# Editing a minibinder against a Ruegeria FkbM family methyltransferase

The starting design was a 74-residue minibinder that laid two β-strands and a long loop against an FkbM family methyltransferase from Ruegeria. Every structure here was computed, and every binding outcome was judged from those models rather than measured.

Target sequence: MASQREPYDVEVFGGQKCRLYPSDNWAERRVITGSQFFDLDERQSLANHISQGSGDYVFVDAGANVGLYTLWVRSVAQKLGRNLKALVVEPDPVNKARLGTNLAANQASEVIHCDKALSDKPGEVWFESANLGDRGHAKVAESGDLCVQAIPLLDAIRDAGLTKVDAMKMDIEGQETRVLRAFFEDAPREIWPEVLLIEIKHSDDGLDEVLNKAGYVASFANNTNGVYRLNESTASGGTKE

Starting binder: MKYMADFFLPKNRPGEAVFFVYPEEDEEKNKPPQDVPDELLVPVEGEWVEFEAEVEGRRRRVRVNLRTRELEIL

Structure prediction before any mutation:
Amino acid sequence: MASQREPYDVEVFGGQKCRLYPSDNWAERRVITGSQFFDLDERQSLANHISQGSGDYVFVDAGANVGLYTLWVRSVAQKLGRNLKALVVEPDPVNKARLGTNLAANQASEVIHCDKALSDKPGEVWFESANLGDRGHAKVAESGDLCVQAIPLLDAIRDAGLTKVDAMKMDIEGQETRVLRAFFEDAPREIWPEVLLIEIKHSDDGLDEVLNKAGYVASFANNTNGVYRLNESTASGGTKE
Amino acid sequence: MKYMADFFLPKNRPGEAVFFVYPEEDEEKNKPPQDVPDELLVPVEGEWVEFEAEVEGRRRRVRVNLRTRELEIL
């Protein structure tokens, strides 16, 4: 019986090059065994959104892991002739190294990497279990074996030189509500994403309230993720009280 | 307990497939993949591929259909 050896150098999404570790986390296992097993409906929602316009498309991948969502968006933007600009946020040392390898393999110079953790304020955050199990599930803690710098979402977007966001994927291990609340309080309306894809399996109770108050309406949800669209009535005539 | 199989065919090993065999609840619970080898490199000679895998703590003969992805425990 032959032993298997990781990593595997593969081509996914019709031309994106990746170095994947399928024994190490579920996202890499799903993608390498068949892209249809990796958030197919969610990815189709993003592809539909990308198809509805022309020119620049700005994507933020908050909790980018090893970059698979960004490479998916990149593949769609290339096929449709859109000019992608992207910000990926991933603080974990192992994930960011793998993310860097995957971006470099595609010469993805349009992708800017922020290696800080998203938070409602600057400072330091700690993570547990970074060296055990599925690294996409490292949790923020008061102490741990990994300490990284924190950055508010608006600051990360500004530091990347972005003046709009067409879509944002957010999977930051239960910090979504805290980060989004601060973002909607501080950010000018022009930067608010048209589409939010948010991991909801581990989110806290306040996420729906924050999104509804900001004017986002769910267009799709399953047990793991929700896709939300900014209500167009806020853009319909311009005057608000 | 229901088991699932994933597989892929690495380009650098033509005629072989890599398999993962795991309990369905590991994915449903988002349980991290483990270092336990459930990943096998197996020669492919037909639509059904037979090999040994760990099922409920025991080595069992299994087969996976490469077209349908169906797993059978023999």
């Amino acid at each position: 019986m032959a032993s298997q050896r990781e990593p595997y150098d593969v081509e996914v999404f019709g031309g994106q090059k990746c170095r994947l570790y399928p024994s190490d986390n579920w996202a890499e296992r799903r993608v390498i065994t068949g892209s249809q097993f990796f958030d197919l409906d969610e990815r189709q929602s993003l592809a539909n959104h990308i198809s509805q316009g022309s020119g620049d498309y700005v994507f933020v991948d908050a909790g980018a892991n090893v970059g698979l969502y960004t490479l998916w968006v990149r593949s769609v933007a290339q096929k449709l002739g859109r000019n992608l600009k992207a910000l990926v946020v991933e603080p974990d040392p192992v994930n960011k190294a793998r993310l860097g390898t995957n971006l470099a393999a595609n010469q993805a110079s349009e992708v800017i990497h922020c290696d800080k953790a998203l938070s409602d304020k600057p400072g330091e955050v700690w993570f547990e279990s970074a060296n055990l199990g599925d690294r996409g599930h490292a949790k923020v803690a008061e102490s741990g074996d990994l300490c990284v710098q924190a950055i508010p979402l608006l600051d990360a977007i500004r530091d990347a030189g972005l003046t709009k966001v067409d879509a944002m994927k957010m999977d930051i291990e239960g910090q979504e509500t805290r980060v989004l609340r601060a973002f909607f309080e501080d950010a000018p309306r022009e930067i608010w994403p048209e589409v939010l894809l948010i991991e909801i399996k581990h989110s806290d109770d306040g996420l729906d309230e924050v999104l509804n108050k900001a004017g986002y309406v769910a267009s799709f949800a399953n047990n793991t993720n929700g896709v939300y669209r900014l209500n167009e009535s806020t853009a319909s005539g311009g005057t608000k009280e | 307990m229901k088991y699932m199989a994933d597989f892929f065919l690495p380009k650098n090993r033509p005629g072989e497939a890599v398999f993962f065999v795991y309990p369905e609840e590991d994915e449903e619970k988002n349980k991290p993949p483990q270092d336990v080898p459930d990943e096998l490199l197996v020669p492919v000679e037909g639509e059904w591929v037979e090999f040994e895998a760990e099922v409920e703590g025991r080595r069992r003969r299994v087969r996976v259909n490469l077209r349908t992805r169906e797993l059978e425990i023999l």

On the strands, binder F8 packed against target Y8, P22, I32 and T33, and binder F20 against target P22 and R29. The loop reached target W26, D134 and H137, while binder E27 and D38 formed salt bridges with target R30 and R29, respectively.

## F7Y+P10D+N30L

Binder F7 grazed target T33, binder P10 packed on target Y8, and binder N30 hydrogen-bonded to target H137. In silico, the variant's affinity fell far below the starting design's. No reliable pose emerged, and the loss could not be assigned to any one edit.

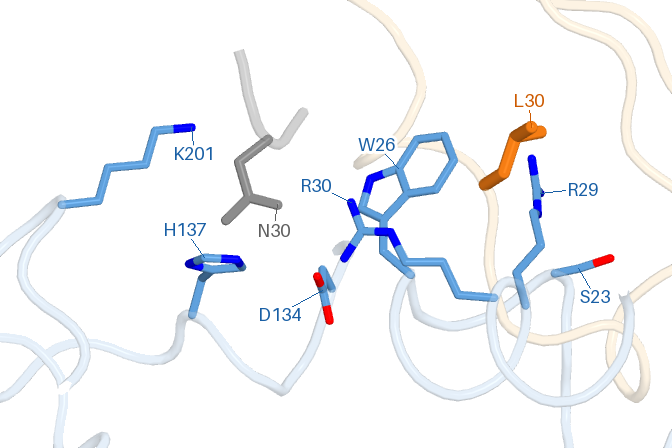
N30L near target W26, D134 and H137, superposed on the earlier pose, with the old side chain gray, the new one orange and target residues blue. Here and below, any dashes link polar atoms that lie close in one sampled model; the text follows the consensus of the predictions, so the two can differ.

## F7Y+K11P+N30L

The same edits at binder positions 7 and 30 came with a proline replacing K11, which only brushed target E11. The variant was predicted to perform worse than the running best, still the starting design. Its placement was too uncertain to reveal why.

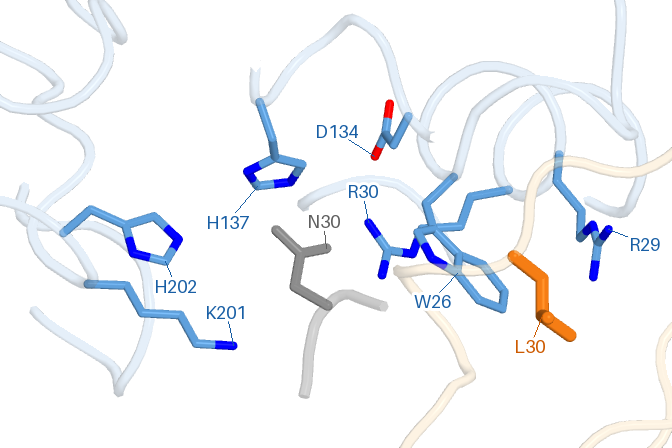
N30L superposed on the earlier pose, near target W26, D134 and H137.

## V62A

Binder V62, on the sixth strand, had no persistent target contact. With alanine there, predicted affinity dropped sharply. The binder no longer docked convincingly, perhaps because the smaller side chain left its own fold underpacked.

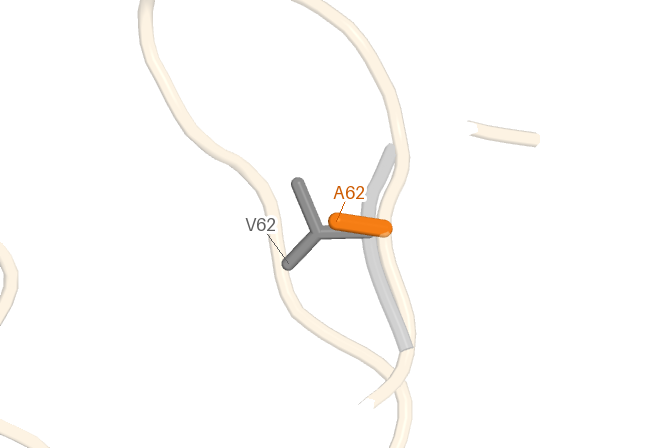
V62A superposed on the earlier pose, with no target residue close enough to draw.

## K11P+N30L+K31P

Here the edits at binder K11 and N30 were joined by one at K31, whose backbone hydrogen-bonded to target W26. Computed affinity improved, and this variant became the running best.

The binder adopted a different pose. Its L30 packed against target D24, N25, W26, R29 and D134, its P31 made a backbone hydrogen bond to target R29, and its P11 had no steady contact. Leucine suits an aromatic neighbor, and proline may have stiffened the loop, but the edits were not tested singly.

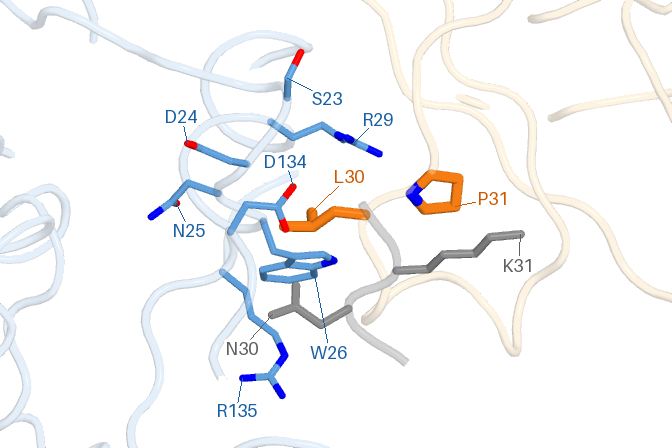
N30L and K31P near target W26, R29 and D134, with the earlier binder superposed on the variant's pose.

## A17V

Binder A17, on the second strand, made no lasting contact with the target. The valine variant was predicted to perform far worse than the running best. Valine made no contact either. Elsewhere, binder E27 stopped packing on target W26, while binder P11 and E28 gained contacts with target Y8 and H202, respectively. These shifts did not readily explain so large a loss.

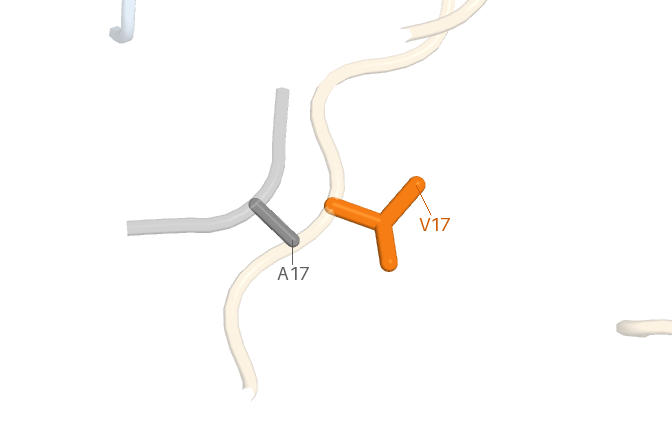
A17V, with no target residue within drawing range.

## Y22V+E27I+L30D

Binder Y22 lightly touched target R29 and R30, binder E27 engaged target W26 and formed a salt bridge with R30, and binder L30 occupied its site beside target W26. With these edits, modelled affinity fell steeply, and no dependable pose remained. Removing the salt bridge and placing a carboxylate near target D24 and D134 were both plausible causes.

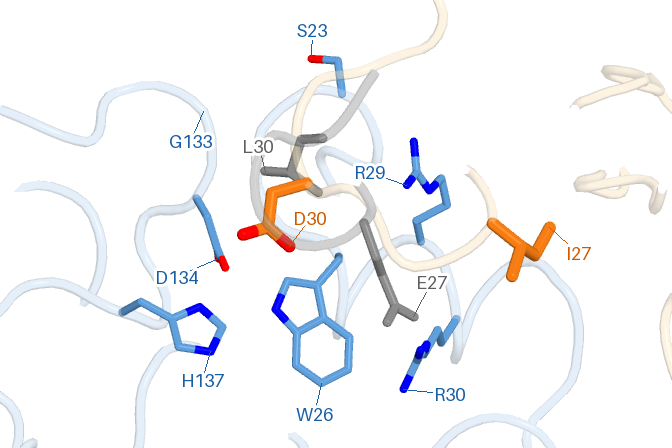
L30D and E27I near target W26, R29, R30 and D134.

## F20I

Binder F20 packed on target R29. In silico, affinity declined with isoleucine in its place. The new residue still touched that arginine, but a branched aliphatic chain probably made a poorer partner than a flat aromatic ring.

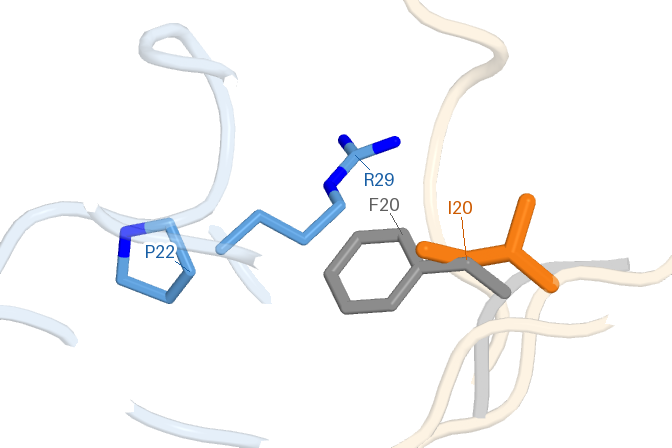
F20I beside target P22 and R29.

## F7Q+E16S+R67Y

Binder F7 now packed on target T33 and hydrogen-bonded to it through the backbone. Binder E16 lay against target R5, and binder R67 skimmed target Q36 and F37. The variant was predicted to perform much worse than the running best. It had no trustworthy pose, leaving each edit's share unresolved.

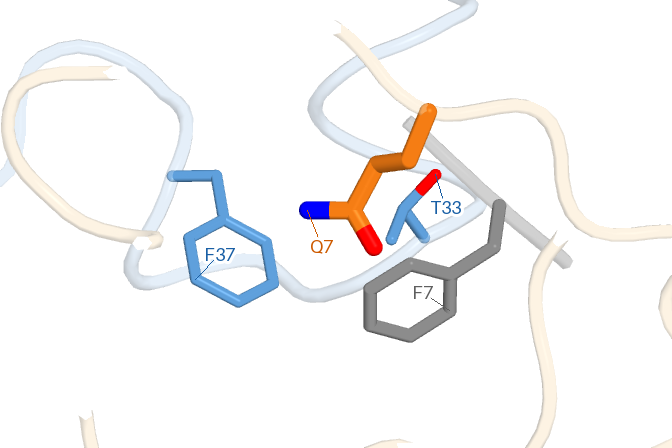
F7Q near target T33 and F37.

## F7V

This edit changed only binder F7, the residue resting on target T33. Predicted affinity dropped heavily, and the model could not settle on a pose. Valine can make the same backbone hydrogen bond, so the missing ring probably mattered, whether at the interface or within the binder.

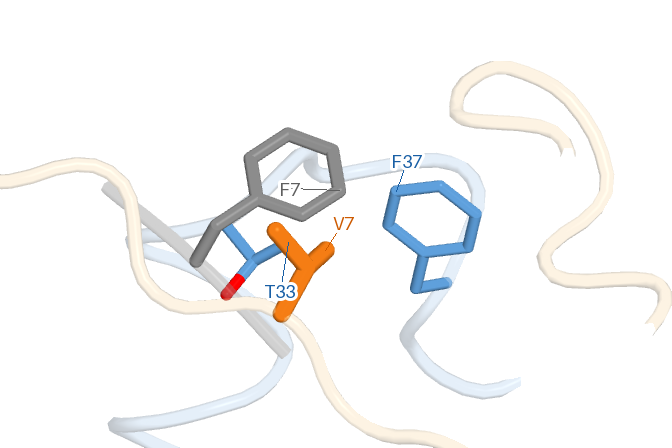
F7V near target T33 and F37.

## D6Y+G15E+Y22W

Binder D6 packed on target R29 and paired with R30, binder G15 had no steady contact, and binder Y22 grazed both arginines. Computed affinity declined severely, with no credible docking. Losing an acid beside the arginines may have hurt, as might replacing a flexible loop glycine or enlarging the tyrosine.

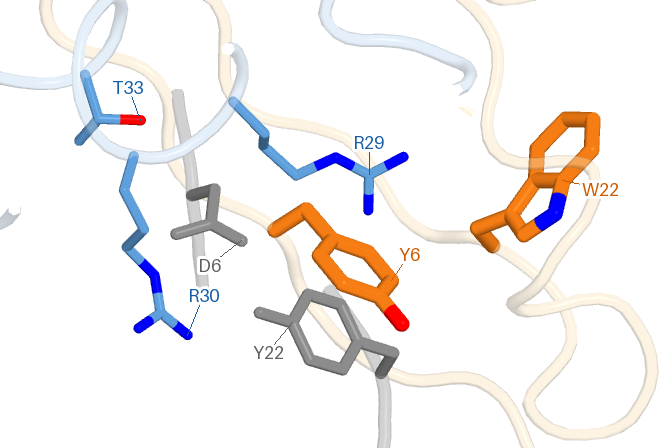
D6Y and Y22W superposed on the earlier pose, near target R29, R30 and T33.

## D35T

Binder D35, on the third strand, had no regular target partner. The threonine variant was predicted to perform far better and became the running best.

Threonine only brushed target R5, but other contacts shifted. Binder D6 gained a salt bridge with target R29, and binder F8 and F20 gained packing on target T33. Binder F7 lost its packing and hydrogen bond there, and binder E27 lost a hydrogen bond to target W26. Threonine favors β-structure, so it may have steadied the strand and reseated the sheet.

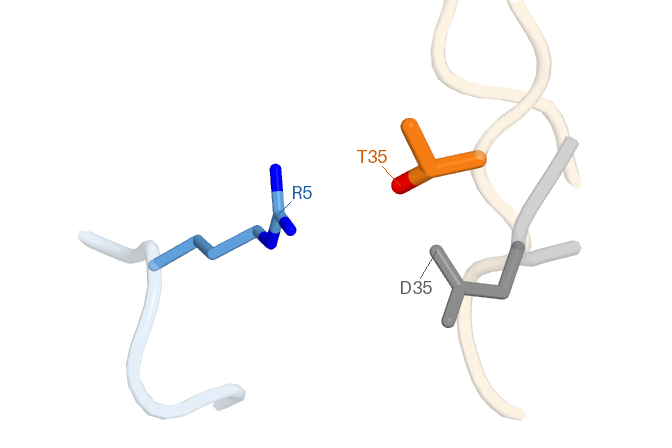
D35T near target R5, with the earlier binder superposed on the variant's pose.

## D38L

Binder D38, a loop residue paired with target R29 at the start, by now had no steady contact. With leucine there, predicted affinity climbed, and the edit was carried forward. Leucine did not engage the target either, so the contacts left the gain unexplained.

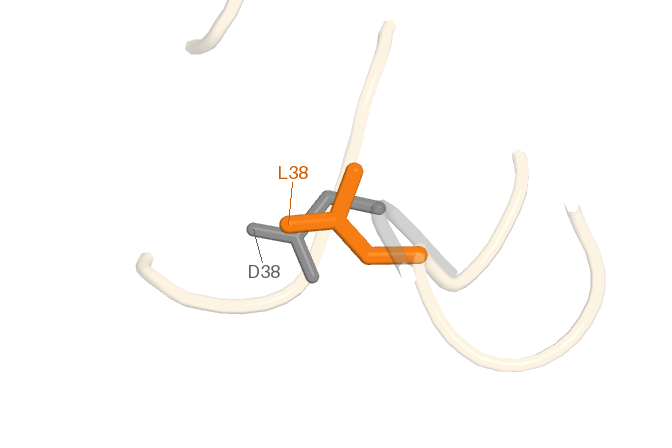
D38L, with no target residue near enough to show.

## F7Y

Binder F7 was now only just touching target T33. In silico, the tyrosine variant's affinity was on par with the running best, and the edit was not kept. Tyrosine made the same glancing contact. Set beside F7V, this suggested a need for an aromatic ring, although the backgrounds differed.

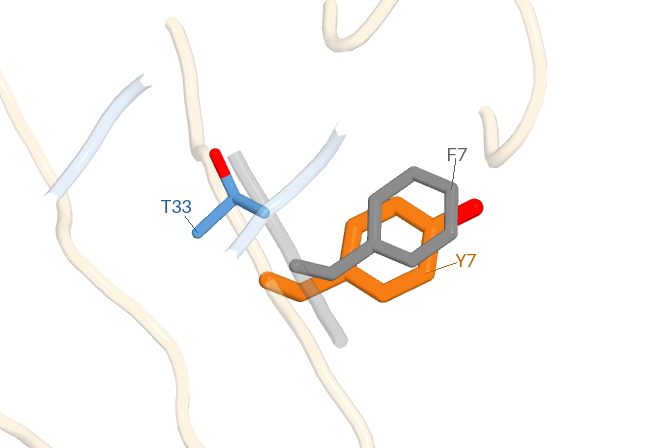
F7Y beside target T33.

## F8R+E27R+R67M

Binder F8 packed among target Y8, I32 and T33, binder E27 held its salt bridge to target R30, and binder R67 brushed target F37. The variant was predicted to perform far worse than the running best, and it lacked a convincing pose. A charge in the hydrophobic patch and an arginine facing target R30 were both likely liabilities.

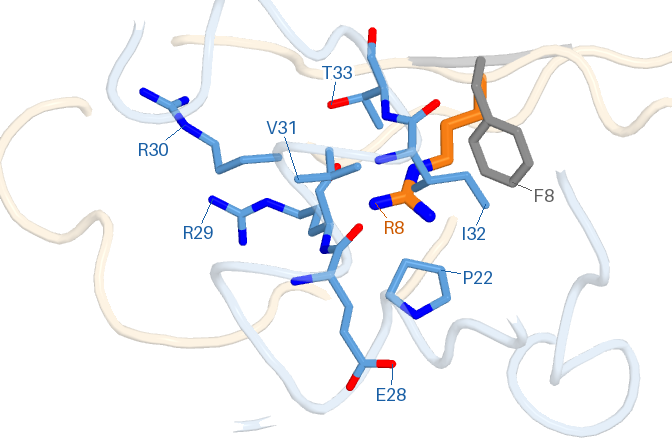
F8R superposed on the earlier pose, near target P22, I32 and T33.

## P10D+F19V+E39S

Binder P10 packed on target Y8, while binder F19 and E39 had no stable contacts. With these edits, modelled affinity rose, giving a new running best.

Binder D10 still packed on target Y8 and added a salt bridge to R5, while binder V19 and S39 made no steady contact. Binder P11 gained packing on target Y8, and binder N12 hydrogen-bonded to the backbone of target R5 and P7. Binder F20, Y22 and E27 each gave up a contact. The new charge pair may have anchored the loop, but P10D was never isolated and had fared badly alongside F7Y+N30L in the earlier background.

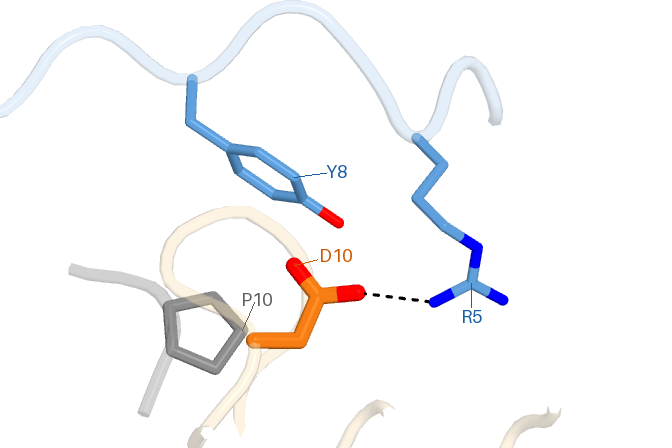
P10D beside target R5 and Y8.

## The overall best design

The best design carried P10D+K11P+F19V+N30L+K31P+D35T+D38L+E39S. It had a confidently modelled interface and was predicted to bind far better than the start.

Final binder: MKYMADFFLDPNRPGEAVVFVYPEEDEEKLPPPQTVPLSLLVPVEGEWVEFEAEVEGRRRRVRVNLRTRELEIL

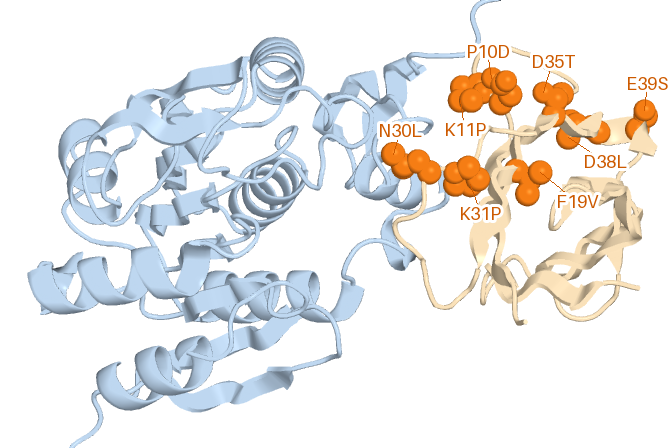
The final complex, with the target pale blue, the binder pale orange and side chains that differ from the start as orange spheres.

## What this target wants from a binder

The predictions favored acids facing the target's arginines: binder D6 at R29, E27 at R30 and D10 at R5. They also favored hydrophobic packing, with binder F8 against target Y8, I32 and T33, an aromatic at binder position 20 against target R29, and binder L30 beside target W26. Of these positions, only 20 was tested alone. In the final model, binder N12 also held the target backbone, and binder E28 engaged target H137 and K201.

Positions with little direct contact mattered too. The models preferred an aromatic at binder position 7, threonine at 35 and leucine at 38, and disfavored enlarging binder A17 to valine or trimming V62 to alanine. With less certainty, they argued against removing the binder's acids at 6 and 27 or putting charges at 8 and 30.